Substitutions in a minibinder against a putative phosphopantetheinyl transferase

The target was a putative phosphopantetheinyl transferase from Flavobacteriaceae.

Target sequence: MPIAIQEKIQRYKNWEDAHTSLVGKLLLIQGLKDIGLPTIDLSILKYNQYGRPYISKKIDFNISHTQTLVMCAINTNGDVGIDVEKINPIDKTDFYDCWTPKETEVIYKDTTDYYTFYNYWTKKEALVKAIGDGLNIPLKNIEISGSQATVVNHGKWYLKEISLSEKYTAHIATKEPYNSPIVLIQKHYL

Starting binder sequence: MRELQRVLRERYMDENGNDKAPLMIIYAVFDDPDGPSFEEIIENLVEVIETGEPVGSEITVTRI

Modelled complex:
């Protein structure tokens, strides 16, 4: 592929990433305002020793986006991670190191099944983001069992699928189990 | 807006008696080919934040 074409593709991806990143921050500002923590410029953000942004010990947030969707999760009861992916064909062989042996069998059973790949991927990415440890967490060290996961050196965590549409997979991860409903607020621009 | 404010005011207690507010997920979807651009959505979000008026988008609130 010519270098000029590669540079144009990269500039479009940078533009898209910048815009979706800004949308995510604006969703966070709106959400914080809605729960009584007004901040226009996010000046209340703190950073852990690994550079992960949070608000307080009790109030956490996490942002994830894909090409056509931006999500912001705000948890007022501890840590939260969120990951969303649009389901697309990919070369799954680039990701062999990410899975336990059981997961490898399931993910690679059908070469045309991309849903199962993204389902496991978003679970593991949500967990990594919730933990917020600047140390590299090998994804194969995450053992998923139903709606729970055990992460080497980080204990037990809880997962929930966020059902959007058949185009996407999305999960949240929290340190504490859910005993109350999650409020899902969709902003649909027509 | 009253439904969103009502849902957000609900509080729960954990098993130790501590206040536990709901987990909230806000998301925006851009998959309509006839829909607004990122720039238009950003302008709307800024306006909503500045004015407090929830205009320019449909808002659906679901408890899951």
């Amino acid at each position: 592929m010519p270098i000029a074409i590669q540079e144009k593709i990269q500039r479009y991806k940078n533009w898209e990433d910048a815009h979706t990143s800004l949308v995510g921050k604006l969703l966070l500002i709106q959400g914080l305002k809605d729960i009584g923590l007004p901040t226009i410029d996010l000046s209340i953000l703190k950073y852990n020793q690994y550079g992960r942004p949070y608000i307080s010990k009790k109030i956490d947030f996490n942002i994830s986006h894909t090409q056509t969707l931006v999500m912001c999760a705000i948890n007022t009861n501890g840590d939260v991670g969120i990951d969303v992916e649009k389901i697309n064909p990919i070369d799954k062989t680039d990701f062999y190191d990410c899975w336990t042996p059981k997961e490898t069998e399931v993910i690679y059973k059908d070469t045309t099944d991309y849903y199962t790949f993204y389902n496991y991927w978003t679970k593991k990415e949500a967990l990594v983001k919730a933990i917020g440890d600047g140390l590299n967490i090998p994804l194969k060290n995450i053992e998923i069992s139903g709606s729970q996961a055990t992460v080497v050196n980080h204990g037990k965590w809880y997962l929930k699928e966020i059902s959007l549409s058949e185009k996407y997979t999305a999960h949240i991860a929290t340190k504490e189990p859910y005993n109350s409903p999650i409020v899902l607020i969709q902003k649909h621009y027509l | 807006m009253r439904e969103l404010q009502r849902v957000l005011r609900e509080r729960y207690m954990d098993e130790n008696g501590n206040d536990k507010a709901p987990l909230m997920i806000i998301y925006a979807v851009f998959d309509d080919p006839d829909g607004p651009s990122f720039e238009e959505i950003i302008e709307n979000l800024v306006e909503v934040i500045e004015t407090g008026e929830p205009v320019g988008s449909e808002i659906t609130v679901t408890r899951i």

All structures here were modeled, and every effect on binding should be read as a prediction, not a measurement.

1. Isoleucine in place of Gly35, in a binder loop, and tryptophan in place of Val61, in its second strand, ranked far lower than the starting design. Both original residues had only grazed the target, the valine near target residues 183 to 185. No reliable complex emerged, so neither substitution could be singled out, and the start remained the working design.

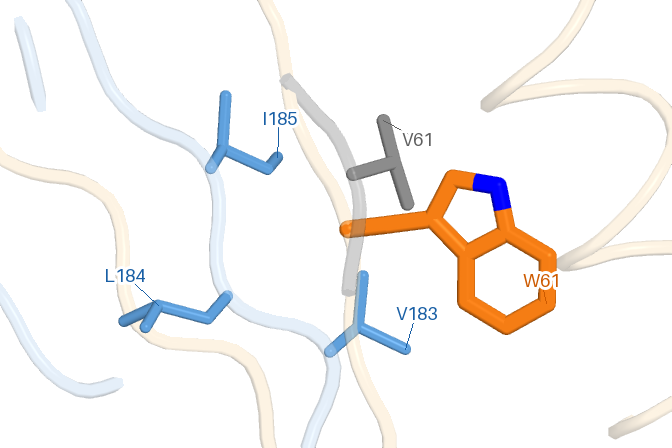
Tryptophan (orange) in place of Val61 (gray), with target Val183, Leu184 and Ile185 in blue. Each close-up shows one of several predicted models, with close polar atoms joined by dashes; the discussion ignores those that don't recur across predictions.

2. Tyrosine in place of Ile26, in the first strand, and glutamine in place of loop residue Gly56 left predicted affinity about level. The tyrosine kept a backbone hydrogen bond to target Cys72, reached target Leu27, Gln30 and Gly31, and hydrogen-bonded to Asp34 on the same helix. The glutamine paired its backbone with target Leu190. These additions brought no net benefit, and neither was retained.

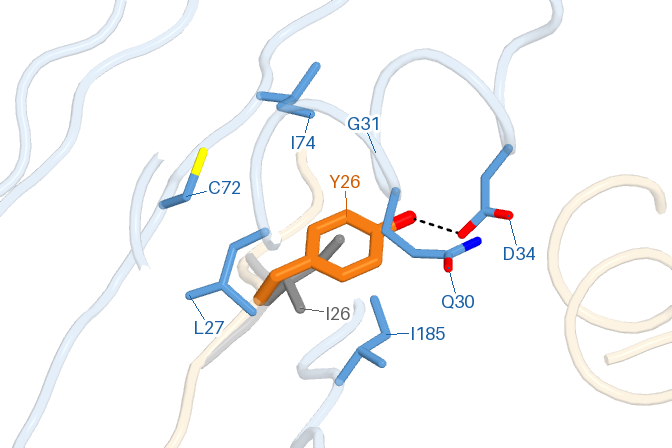
Tyrosine in place of Ile26, among target Leu27, Gln30, Asp34 and Cys72.

3. Alanine in place of Gly35, on its own, scored below the working design. Glycine had brushed target Leu190, whereas alanine made no lasting contact. So faint an interaction explained little; the loop may have needed a backbone conformation that only glycine adopts easily.

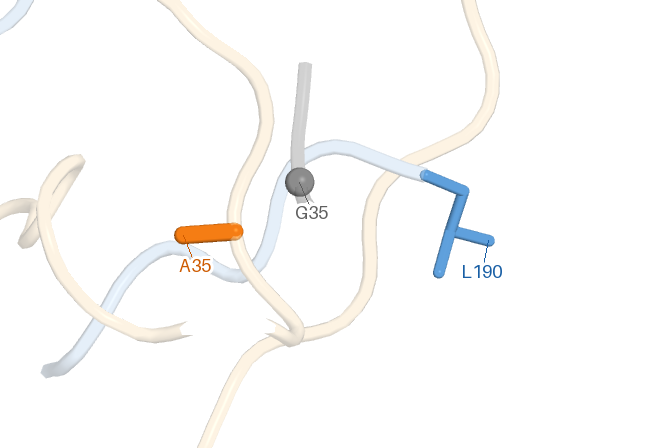
Alanine in place of Gly35, near target Leu190.

4. With tyrosine in place of Asp31, late in the first strand, predicted affinity rose, and this became the working design. A salt bridge to target Lys167 gave way to packing against target Gln67, Thr68 and Leu69, with hydrogen bonds to that loop's backbone. An aromatic ring plausibly covered this surface better than a small charged group. Tyr31 also paired with target Thr68, as binder Phe30 had at the start, suggesting that the strand had slipped by one residue.

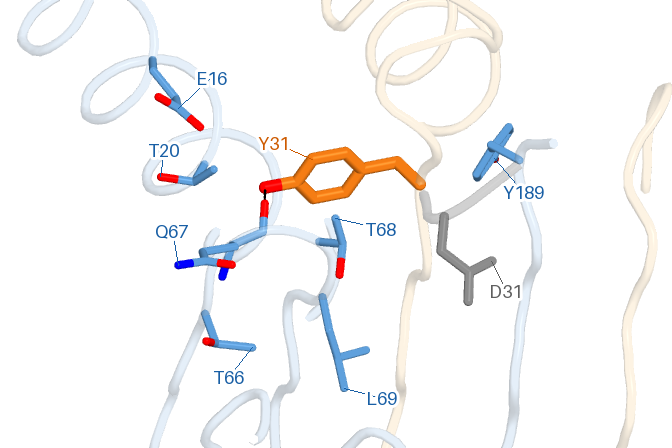
Tyrosine in place of Asp31, beside target Gln67, Thr68 and Leu69.

5. Leucine in place of Ile41, in the second helix, and glutamate in place of Thr60, in the second strand, underperformed the working design in silico. Leucine still met target Tyr189 and added target Val23, but position 60 lost its backbone hydrogen bond to target Gln186. Glutamate favors strands less than threonine does, so loosened pairing was a possible cause, though it was not isolated.

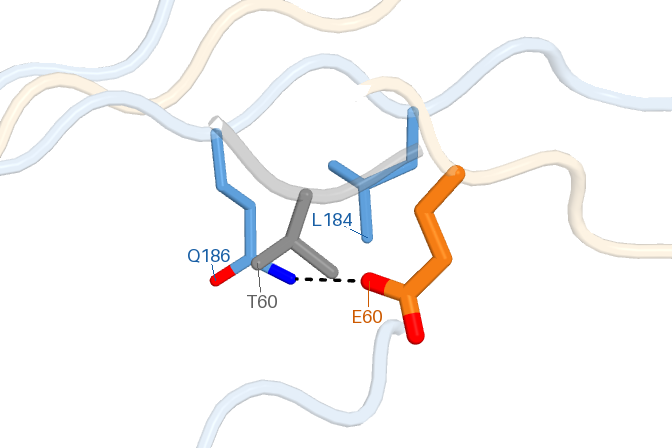
Glutamate in place of Thr60, near target Leu184 and Gln186, with the earlier binder overlaid on the new pose.

6. The design with leucine in place of Asp19, in the loop before the first strand, was predicted to bind more tightly and was carried forward. Aspartate had found no stable partner, while leucine lay against target Ile35 and Thr76. The gain probably came from covering nonpolar surface poorly suited to a carboxylate. Binder Met24 also gained a backbone hydrogen bond to target Pro181.

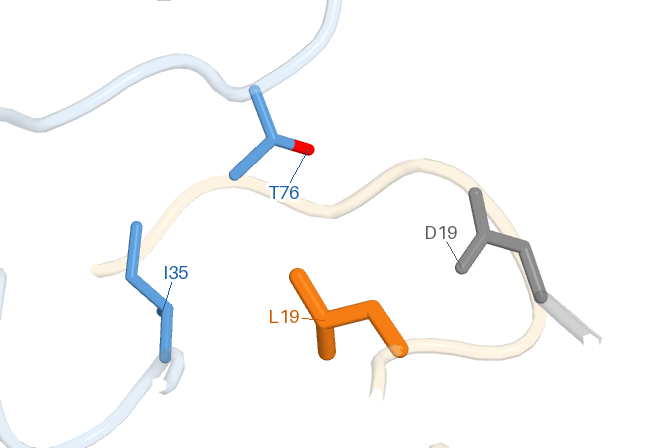
Leucine in place of Asp19, near target Ile35 and Thr76, with the earlier binder overlaid on the new pose.

7. Leucine in place of Ile49, in the second helix, ranked alongside the working design and was not kept. It lost touch with target Leu26 but preserved the packing against target Ile29 and Gln30 and the backbone's hydrogen bond to target Lys33. Either aliphatic shape apparently served.

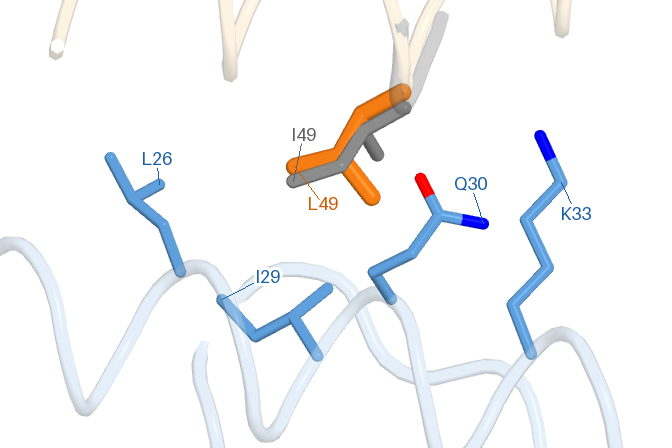
Leucine in place of Ile49, with target Leu26, Ile29, Gln30 and Lys33.

8. Arginine in place of Ile41 made predicted affinity fall. Isoleucine had rested against target Tyr189, whereas arginine only skimmed that ring and target His19 and Leu190. Binder Tyr31 also lost its packing against target Leu69. A flexible, charged side chain seemed a poor replacement for compact hydrophobic support.

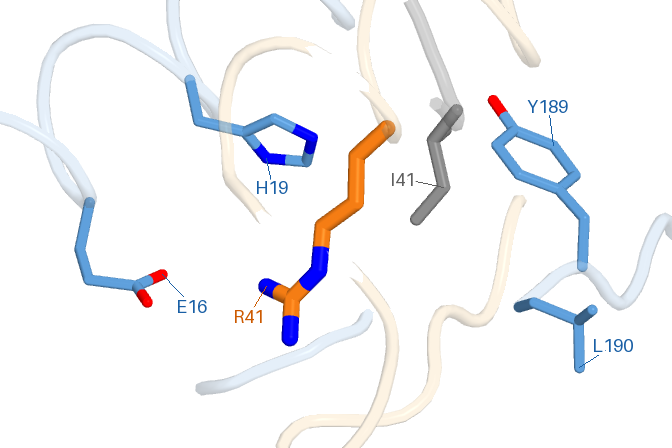
Arginine in place of Ile41, near target His19, Tyr189 and Leu190.

9. Methionine in place of Tyr12, in the first helix, and proline in place of Ile59, just before the second strand, scored about the same as the working design. Methionine maintained the contact with target Pro181, and proline sat more closely against target Ile185, while binder Leu19 lost target Ile35. Gains and losses may have canceled, and neither substitution was adopted.

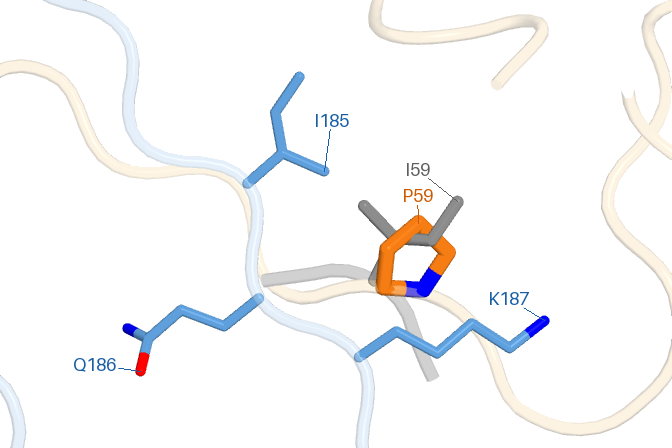
Proline in place of Ile59, beside target Ile185, Gln186 and Lys187.

10. Tryptophan in place of both Ile25, in the first strand, and Ile49, in the second helix, ranked lower. Trp25 spread beyond target Ile35 onto neighbors including Asp34, Val183 and Ile185, and Trp49 hydrogen-bonded to target Gln30. However, binder Ile42 lost target His19, and binder Leu45 lost target Val23 and Leu26. One or both bulky rings may have levered the second helix away.

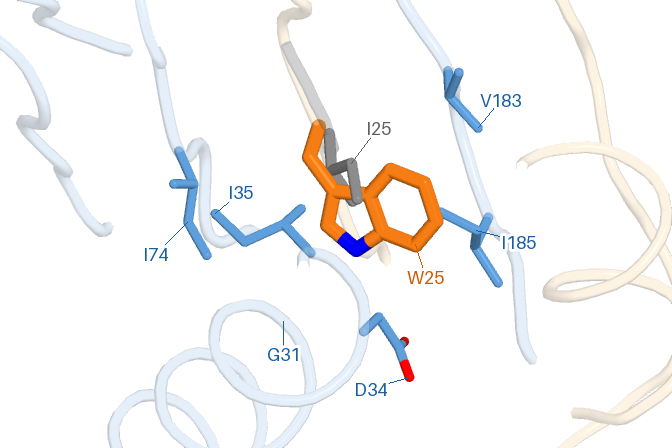
Tryptophan in place of Ile25, among target Asp34, Ile35, Ile74 and Ile185.

11. With proline in place of Leu45, within the second helix, predicted affinity fell steeply. Leucine had bridged target Val23, Leu26 and Tyr189; proline kept only a glancing contact with Leu26. Proline also lacks the amide hydrogen needed inside a helix, so distortion probably compounded the lost packing.

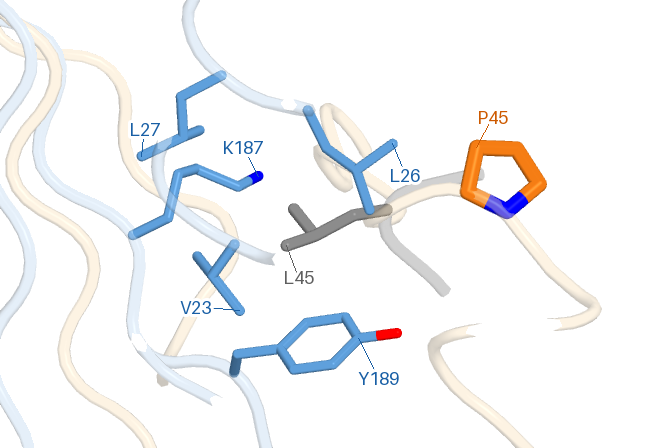
Proline in place of Leu45, with target Val23, Leu26 and Tyr189.

12. Methionine in place of Tyr12, combined with threonine in place of Ile26, scored below the working design. In the shifted strand, Ile26 had occupied a hydrophobic pocket of target Ala73, Ile162, Ile182 and Leu184. The smaller, polar threonine kept the backbone pairing but lost both isoleucines. Since Met12 had been tolerated in design 9, an underfilled pocket was the likelier cause, although this time methionine also let go of target Pro181.

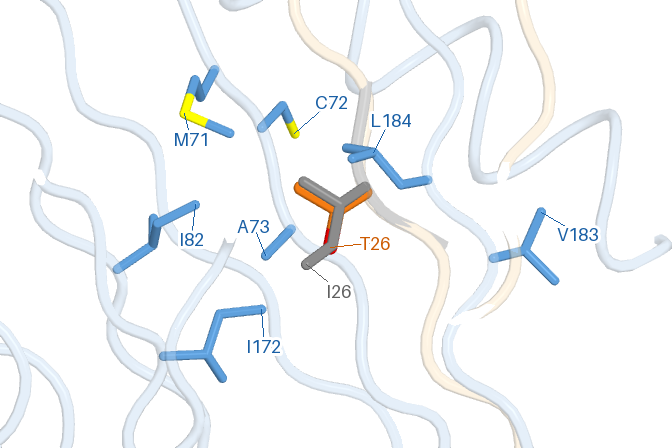
Threonine in place of Ile26, near target Ala73, Val183 and Leu184.

13. Tyrosine in place of Phe30, in the first strand, left the ranking essentially unchanged and was not retained. Both rings lay against target Leu69, Tyr168, Gln186 and His188. Tyrosine added a hydrogen bond to Gln186, which perhaps only repaid the cost of taking its hydroxyl out of water.

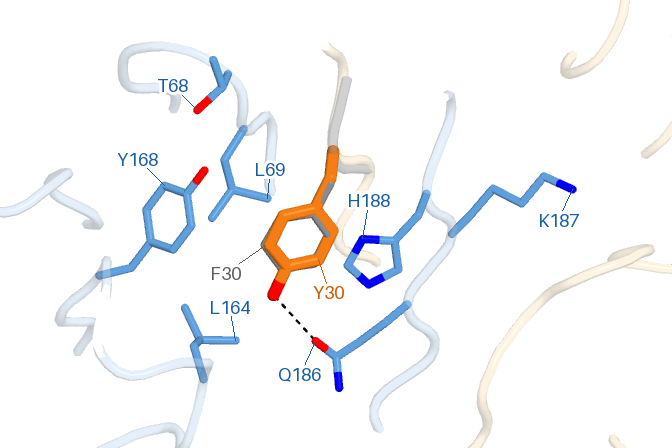
Tyrosine in place of Phe30, among target Leu69, Tyr168, Gln186 and His188.

14. A design with proline in place of Leu23, just before the first strand, was predicted to bind more weakly. One hydrogen bond to target Thr76 survived, but the pairing between the two backbones disappeared, consistent with proline's missing amide hydrogen. New contacts from binder Pro22 to target Thr76 and Ser180 apparently did not compensate.

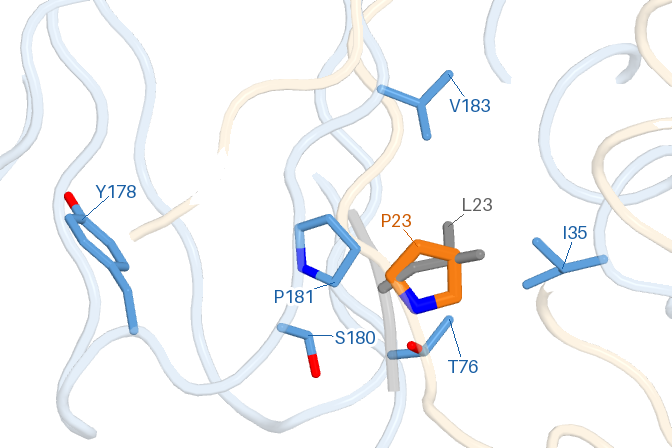
Proline in place of Leu23, near target Thr76, Tyr178 and Ser180.

15. Alanine in place of Leu4, in the first helix, and glutamate in place of Ile59 scored far above the working design, and both were carried forward. Alanine kept the contact with target Ile185. Glutamate settled against that same residue, which isoleucine had hardly reached, and against target Lys187, whose positive charge may have suited it. Binder Arg2 gained a salt bridge to target Asp34, possibly because the smaller alanine let the helix reposition. Neither substitution was tested alone, so the credit could not be divided.

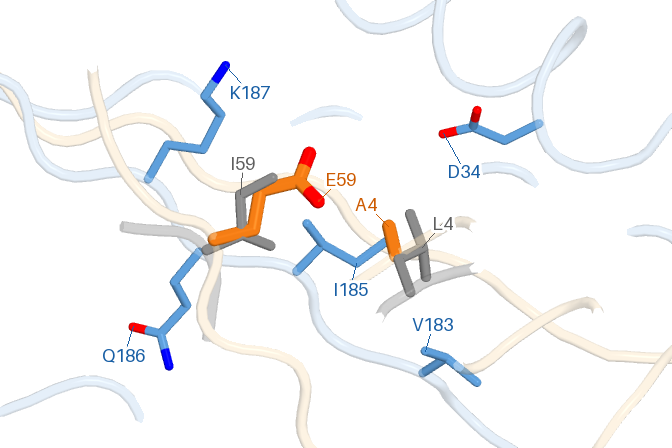
Alanine in place of Leu4 and glutamate in place of Ile59, with target Asp34, Ile185 and Lys187.

16. Tryptophan in place of Ile26 and glutamine in place of Val61 underperformed severely in silico. Isoleucine had filled the pocket by target Ala73, and valine now leaned on target Ile185, but the altered binder could not be placed with confidence. Crowding of the pocket and lost nonpolar packing were both plausible. The aromatic ring tolerated at position 26 in design 2 had faced a different surface, before the strand shifted.

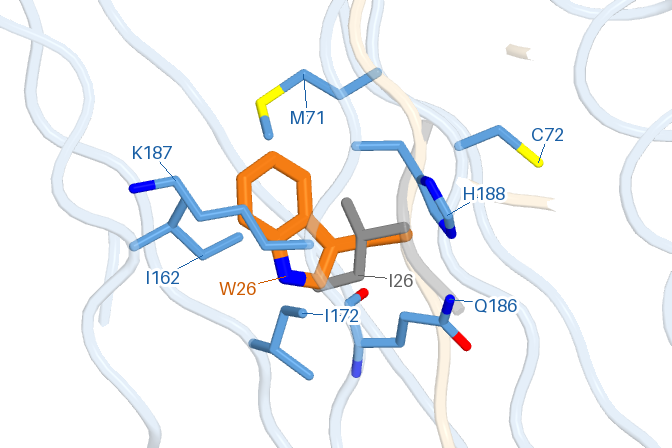
Tryptophan in place of Ile26, with target Met71, Cys72, Ile162 and Ile172.

17. Alanine in place of Asn44, in the second helix, held predicted affinity about steady and was not adopted. Asparagine had both touched and hydrogen-bonded to target Tyr189, which alanine scarcely reached. That interaction therefore appeared dispensable.

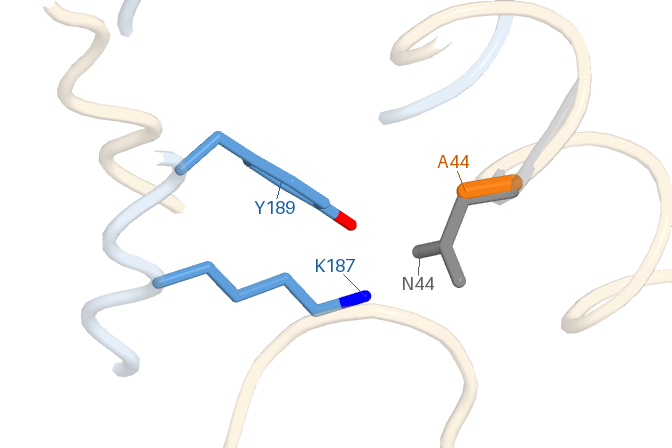
Alanine in place of Asn44, near target Lys187 and Tyr189.

Design 15 was the best overall and ranked far higher than the start. It carried alanine in place of Leu4, leucine in place of Asp19, tyrosine in place of Asp31 and glutamate in place of Ile59.

Final binder sequence: MREAQRVLRERYMDENGNLKAPLMIIYAVFYDPDGPSFEEIIENLVEVIETGEPVGSEETVTRI

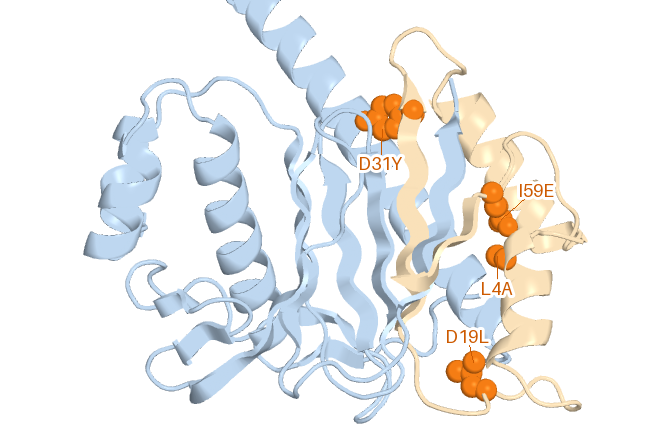
The final complex, with the target pale blue, the binder pale orange and side chains that differ from the start as orange spheres.

The predictions favored a binder whose first strand paired with target residues 68 to 74 on one side and 181 to 189 on the other, with its second strand also pairing along the latter stretch. In the first strand, they favored isoleucine at position 26 for the pocket by target Ala73, either phenylalanine or tyrosine at 30, and tyrosine at 31 against target Thr68 and Leu69. Aliphatic side chains suited binder position 19, against target Ile35, and positions 41, 45 and 49, across target Tyr189, Val23, Leu26 and Ile29. A small residue at binder position 4 and glutamate at 59 were favored as a pair.

The predictions disfavored replacing binder Gly35, putting proline at 23 or 45, and putting arginine at 41. Paired substitutions argued more tentatively against tryptophan at 25 and 49, tryptophan or threonine at 26, and changes to Thr60 or Val61. Extra contacts alone were no assurance of higher predicted affinity, especially when backbone pairing or existing hydrophobic packing was lost.